The target is a DUF2383 domain-containing protein from Halomonas ilicicola, and the sequence used here may be a single domain of it. Its binding site combines a helical surface with a loop near the N-terminus. The binder is a nanobody, numbered sequentially along its chain rather than by an antibody convention.

Target sequence: MDNPVKDKNYDMISSLYHLAQGSEMSKQYARDAEKEGDNDAVQLFNELQRNYSEFGDKIARLLKERL

Starting nanobody: QVQLVESGGGSVQAGGSLRLSCAASGNTSSVILYGWFRQAPGKEREGVAALWPLIDLTYYADSVKGRFTVSLDNAKNTVYLQMNSLKPEDTALYYCAAGLEFPKGSSLRTDSYKYWGQGTQVTVSA

Predicted complex (target, then binder):
């Protein structure tokens, strides 16, 4: 929808929120994989969690200057 | 279901301060966005402040930025609105709101929120 009224920095706020959500989900998925003994999946979800957190931190730093 | 009960409204002279509280109960773990809105007589309800609990991020309408602060006490499931340097223009019925879905553009639009409190009156005299 081409709505002219947006929050200032909506795209960065939305990206930060969804990265944070992805980080929390990846933590749970690593725990689920651990219960199954699937070490490859544990490694994958731990890596994914770290990447979500790293990008989230980058956006959070930019937002601090823009809010 | 989420229930919201506002309190802390009252009368104050211009330049004064008030702190509003919004006690949230029910399925509060599903709330992704809290908001404060206000409605003066004869005017549209307008967004004042929003807070995303997951990322601890706050957003403010330009008219209140620097004067109002929204916060959340997770242990009490209570959202606060600290209002400083109050002006007669801030006179309104203030509502707390909760949203379960990420807004589609604006955290300060009423259609981003599903649950609403009954409101608490704030009156600022010159």

On the target, the helical part of the site includes Tyr10, Ile13, Ser14, Leu16, Tyr17, His18, Ala20 and Gln21. The loop runs from Pro4 to Lys8, and Leu67 joins the site from the C-terminus. All structures and effects on binding described here were predicted by computer, and none was measured in a laboratory. Each round mutated the running best, initially the starting nanobody, and was compared with it.

## Round 1: I32T/G105P

I32T/G105P was predicted to impair binding and was not kept. Ile32 in CDR1 had rested against the target's Tyr17, while the backbone of Gly105 in CDR3 had hydrogen-bonded to the target's Asp7 and Tyr10. The mutant could not be placed reliably, so its contacts are unknown. Proline restricts the backbone and lacks an amide hydrogen, making it a plausible culprit, but the more polar threonine may also have mattered.

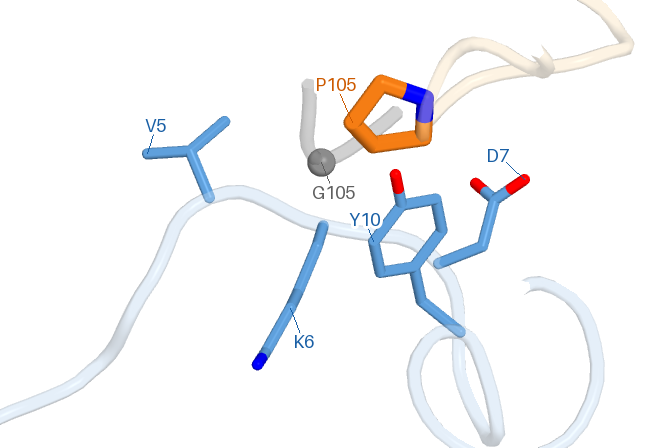
G105P, with the old side chain in gray, the new one in orange, and target residues Val5, Lys6, Asp7 and Tyr10 in blue. The close-ups each come from a single predicted structure, whose polar contacts are dashed; the description keeps to bonds found in a majority of the models.

## Round 2: L54F/Y59N

The CDR2 pair L54F/Y59N scored below the running best and was dropped. Leu54 had lain against the target's Tyr17, Ala20 and Gln21. Tyr59 had touched the target's Asp7 and Lys8, hydrogen-bonding to the Lys8 backbone. No dependable complex emerged. Phenylalanine may have been too bulky, or asparagine too short to replace tyrosine.

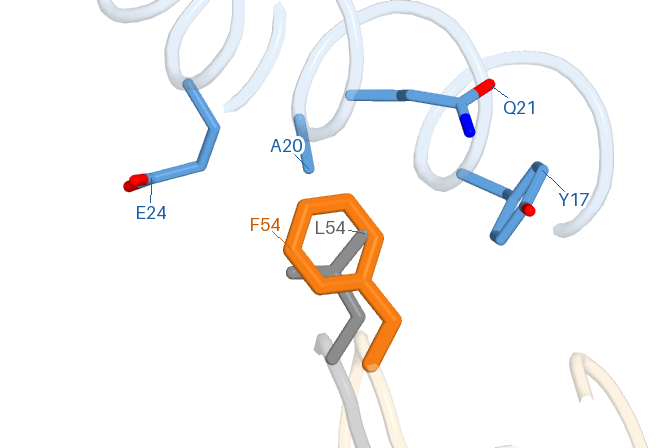
L54F with target residues Tyr17, Ala20, Gln21 and Glu24.

## Round 3: S106F

With S106F, the nanobody was predicted to bind more weakly, and the mutation was set aside. Ser106 in CDR3 had formed a hydrogen bond with the target's Asp7, which a phenylalanine side chain cannot make. The mutant's position on the target was too uncertain to show what the ring did instead.

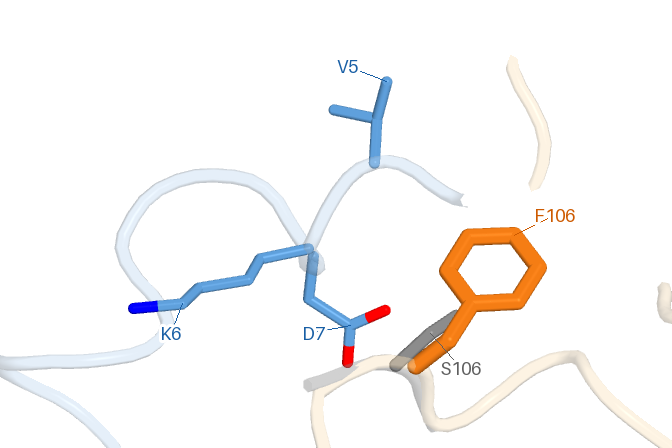
S106F with target residues Val5, Lys6 and Asp7.

## Round 4: G105S

G105S scored about level with the running best and was not adopted. Serine preserved the backbone hydrogen bond to the target's Asp7 and added contact with Lys6. The bond to the target's Tyr10 passed from position 105 to the backbone of the nanobody's Lys104. CDR3 apparently made room for a small side chain without net benefit.

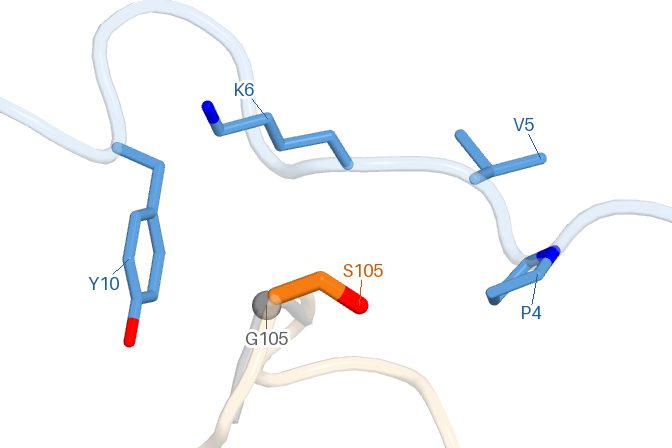
G105S with target residues Pro4, Val5, Lys6 and Tyr10.

## Round 5: G105D

G105D left predicted binding essentially unchanged, so glycine stayed. Like serine, aspartate kept the Asp7 bond and touched the target's Lys6, while the nanobody's Lys104 took over the Tyr10 bond. A negative charge beside a lysine might look attractive, but no salt bridge appeared.

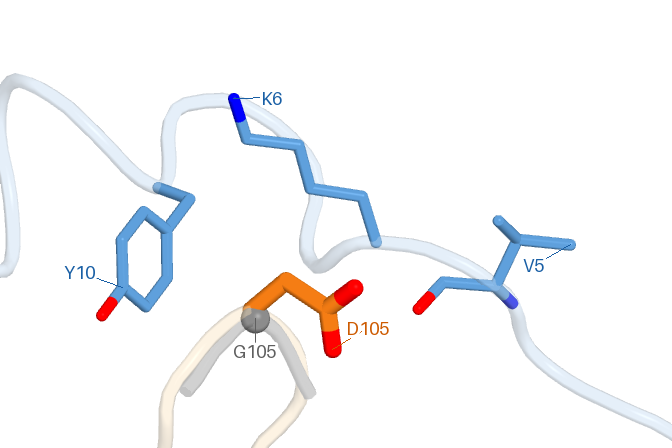
G105D with target residues Val5, Lys6 and Tyr10.

## Round 6: S107F

S107F scored on a par with the running best and was not taken up. Ser107 in CDR3 had bonded to the target's Asp7 through both backbone and side chain. Phenylalanine kept the backbone bond and laid its ring against Asp7, Tyr10 and Ile13, while the nanobody's Tyr59 lost its hold on Lys8. The new packing may have just offset the lost interactions.

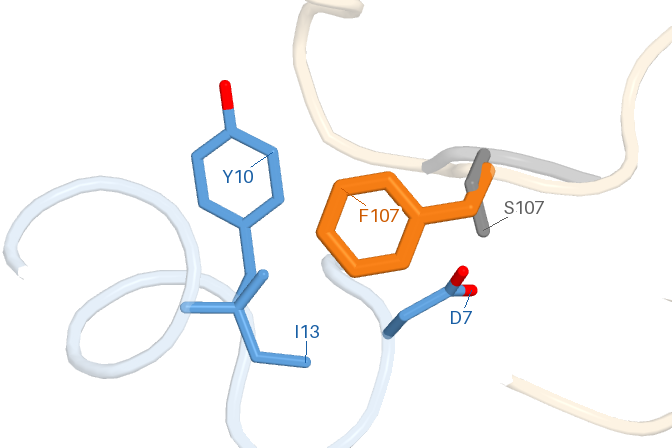
S107F with target residues Asp7, Tyr10 and Ile13.

## Round 7: F102W/L108M

F102W/L108M, both in CDR3, was predicted to diminish binding and was discarded. Phe102 had reached across the target's Tyr10, Ile13, Ser14, Tyr17 and His18, whereas Leu108 had only grazed Asp7. The prediction gave no trustworthy arrangement for the mutant. A larger ring at such an extensively engaged position is the likelier problem, although neither mutation was tested alone.

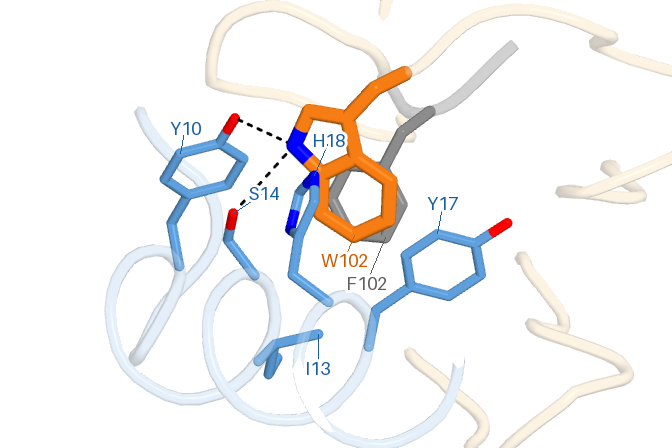
F102W with target residues Tyr10, Ile13, Ser14, Tyr17 and His18.

## Round 8: W52F

W52F was predicted to improve binding and became the running best. Trp52 in CDR2 had touched the target's Ile13 and Tyr17, but phenylalanine touched only Ile13. The bond from the nanobody's Gly105 to Tyr10 also disappeared in this model. These losses do not explain the gain, though a smaller ring may have let neighboring residues settle more comfortably.

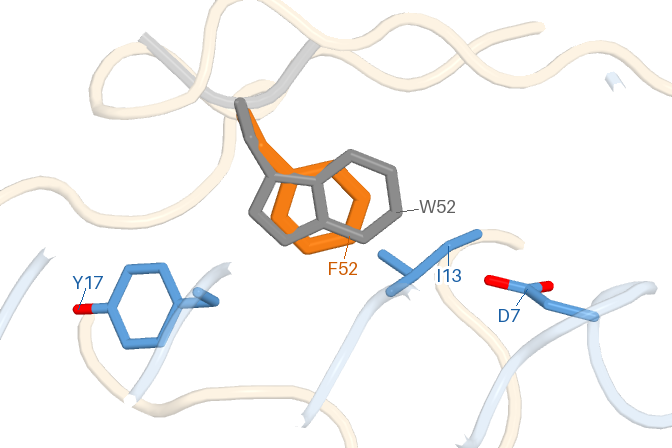
W52F with target residues Asp7, Ile13 and Tyr17.

## Round 9: Y59R

Y59R scored below the running best, so tyrosine remained. Tyr59 had still been lying against the target's Asp7 and Lys8 and bonding to the Lys8 backbone. With arginine, the binding geometry was uncertain. Arginine could in principle pair with Asp7, but it also replaces a rigid ring with a flexible positive side chain near a lysine, which may have been unfavorable.

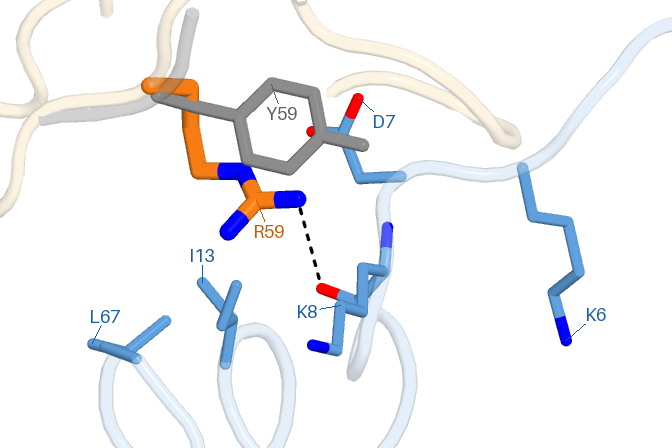
Y59R with target residues Lys6, Asp7, Lys8, Ile13 and Leu67.

## Round 10: I32V/S107F

I32V/S107F was predicted to boost binding, and both mutations joined W52F in the running best. Valine maintained isoleucine's contact with the target's Tyr17. Phe107 gave up serine's side-chain bond to Asp7, kept the backbone bond, and nestled against Tyr10 and Ile13. The nanobody's Tyr59 lost its packing against Lys8. S107F alone had been neutral in round 6, so the gain could reflect Val32, the presence of Phe52, or the combination.

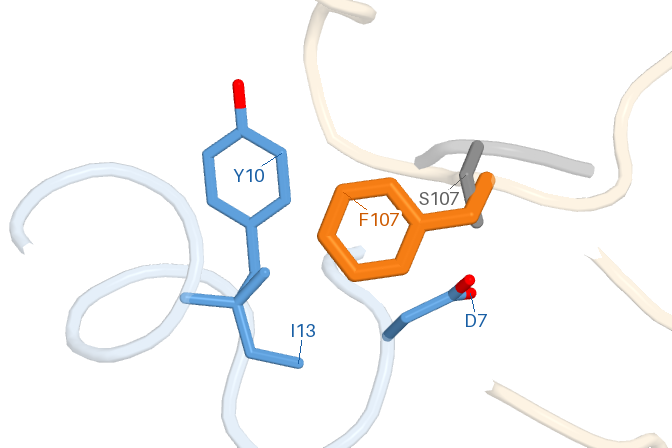
S107F with target residues Asp7, Tyr10 and Ile13.

## Round 11: I55Y/G105R

I55Y/G105R scored far below the running best and was rejected. Ile55 in CDR2 had contacted the target's Leu16 and Tyr17, and tyrosine exchanged Tyr17 for Ala20. Arg105 reached the target's Pro4 and Lys6 and kept the Asp7 bond, with the Tyr10 bond again moving to the nanobody's Lys104. Poorer packing at Tyr17 or charge repulsion from Lys6 could each have contributed.

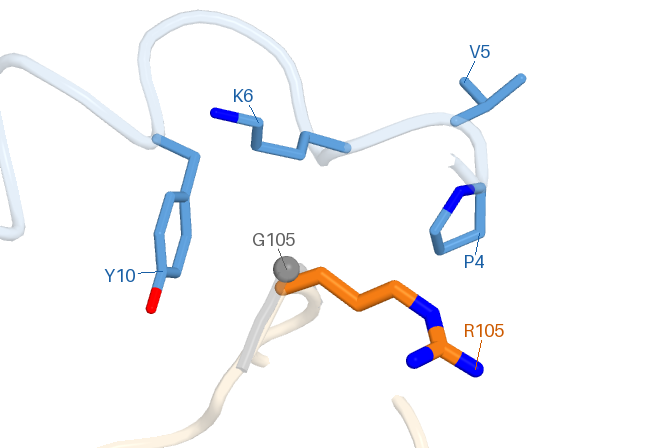
G105R with target residues Pro4, Val5, Lys6 and Tyr10.

## Round 12: L54K

L54K was predicted to impair binding and was not retained. Leucine had covered the target's Tyr17, Ala20 and Gln21, whereas lysine made no consistent contact, even with the acidic Glu24 nearby. This patch seems better suited to a compact hydrophobic side chain than to a long charged one.

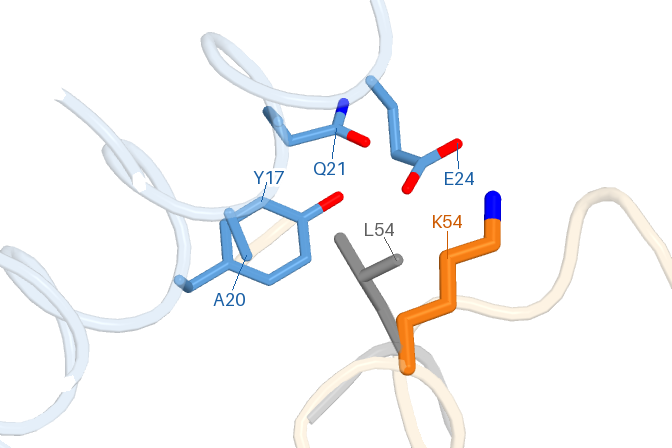
L54K with target residues Tyr17, Ala20, Gln21 and Glu24.

## Round 13: F52V/G105L

F52V/G105L made little difference to predicted binding, and the running best stood. Position 52 switched its contact from the target's Ile13 to Tyr17. Leu105 followed the familiar pattern, touching Lys6, keeping the Asp7 bond and leaving Tyr10 to the nanobody's Lys104. An aromatic ring therefore seemed dispensable at position 52, although the two mutations could have offset each other.

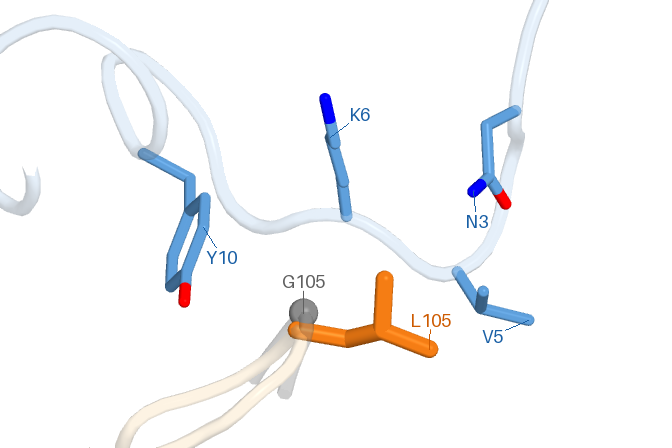
G105L with target residues Asn3, Val5, Lys6 and Tyr10.

## Round 14: S106F

S106F scored above the running best and was carried forward. In place of serine's hydrogen bond to the target's Asp7, phenylalanine spread along Val5, Lys6 and Asp7. Even a charged loop offers backbone and aliphatic surfaces for a ring to cover. The same mutation had been predicted to weaken binding in round 3, before I32V, W52F and S107F were present, so its value apparently depended on the surrounding sequence.

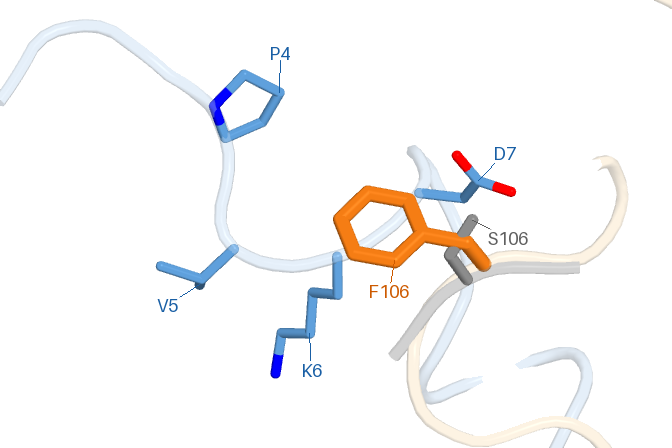
S106F with target residues Pro4, Val5, Lys6 and Asp7.

## Round 15: F102T/F106Y

The F102T/F106Y mutant was predicted to bind much more weakly and was abandoned. Threonine retained the target's Tyr17 and His18 but no longer reached Tyr10, Ile13 or Ser14. Tyr106 preserved phenylalanine's loop contacts and added a hydrogen bond to the Val5 backbone, and the nanobody's Phe52 regained contact with Ile13. The lost coverage at position 102 is the most plausible cause, though the pair was not separated.

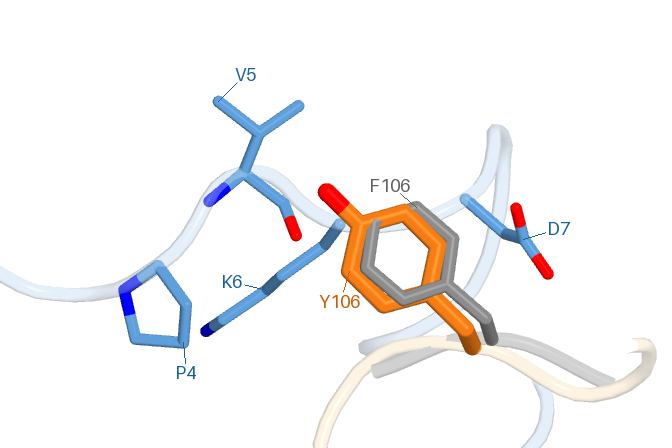
F106Y with target residues Pro4, Val5, Lys6 and Asp7.

## Round 16: L57V

L57V scored about the same as the running best, and leucine was kept. Leu57 in CDR2 had bridged the target's Ile13 and Leu67, while the shorter valine reached only Ile13. The nanobody's Tyr59 also lost a contact it had acquired with Ile13. Neither lost contact appeared essential.

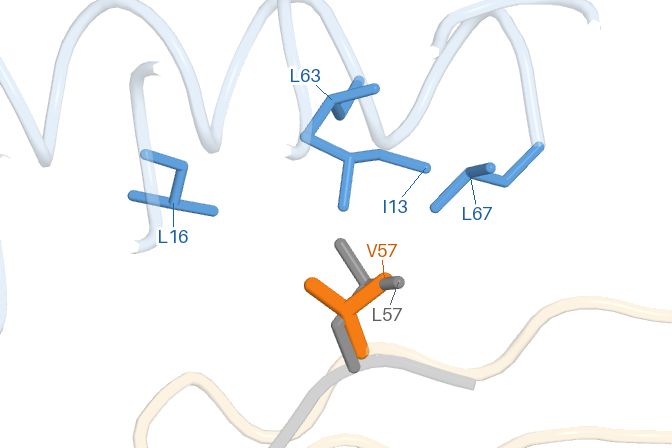
L57V with target residues Ile13, Leu16, Leu63 and Leu67.

## Round 17: F107L

Predicted binding held roughly steady with F107L, which was not adopted. Leucine no longer packed against the target's Asp7, but kept the backbone bond to it and the contacts with Tyr10 and Ile13. Hydrophobic bulk seemed sufficient here, with no need for aromaticity.

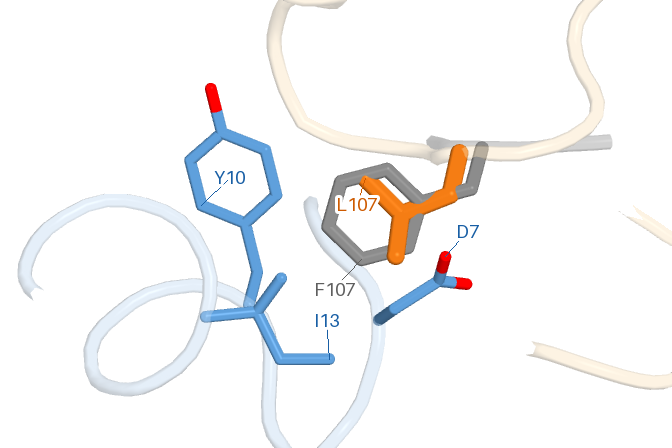
F107L with target residues Asp7, Tyr10 and Ile13.

## Round 18: L57E

L57E was predicted to diminish binding, so Leu57 stayed. Glutamate left the target's Ile13 and Leu67 and touched Leu16 instead. The nanobody's Tyr59 gained a hydrogen bond to Asp7 but lost Ile13. Since valine had been tolerated, the likely costs were placing a charge among hydrophobic residues and giving up position 57's own contact with Ile13.

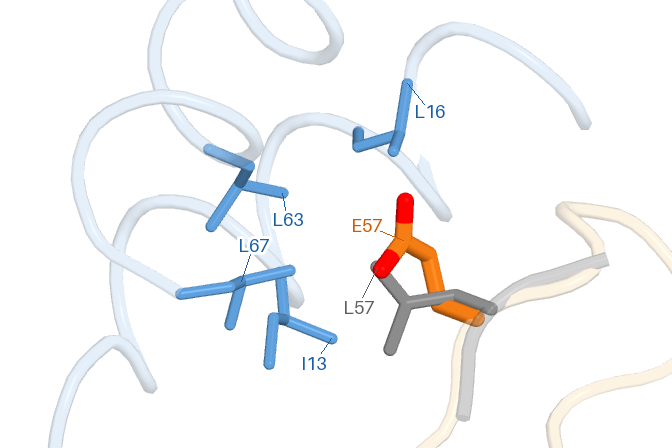
L57E with target residues Ile13, Leu16, Leu63 and Leu67.

## The resulting design

The best design overall came from round 14 and carried I32V/W52F/S106F/S107F. It scored far above the starting nanobody, and its interface was predicted with confidence.

Final nanobody: QVQLVESGGGSVQAGGSLRLSCAASGNTSSVVLYGWFRQAPGKEREGVAALFPLIDLTYYADSVKGRFTVSLDNAKNTVYLQMNSLKPEDTALYYCAAGLEFPKGFFLRTDSYKYWGQGTQVTVSA

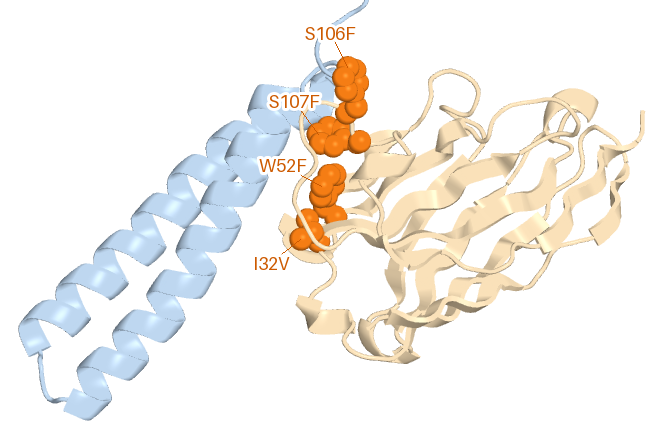
The whole final complex, with the target in pale blue, the nanobody in pale orange, and side chains that differ from the start as orange spheres.

## What the predictions favor

The predictions favored hydrophobic coverage of the target's helical face, especially Tyr10, Ile13 and Tyr17. The nanobody's Phe102 spanned all three, and both pairs that replaced it scored lower. Val32, Leu54 and Ile55 surrounded Tyr17 with aliphatic side chains. Position 57 suited leucine or valine against Ile13, and position 107 suited phenylalanine or leucine against Tyr10 and Ile13. At position 52, phenylalanine was preferred to tryptophan despite making no steady contact in the final model.

Along the target's loop, the favored design used CDR3 backbone hydrogen bonds, from Gly105 and Phe107 to Asp7 and from Pro103 and Gly105 to Tyr10. Tyr59 lay against Asp7 and Ile13. Phe106 covered Val5 through Asp7, but was favored only once the other three mutations were in place. Adding a side chain at position 105 never brought a predicted gain.

The clearest things to avoid were the charged replacements L54K, L57E and Y59R, each predicted to weaken binding on its own. Proline or arginine at position 105 and tyrosine at position 55 also call for caution, though they appeared only in pairs.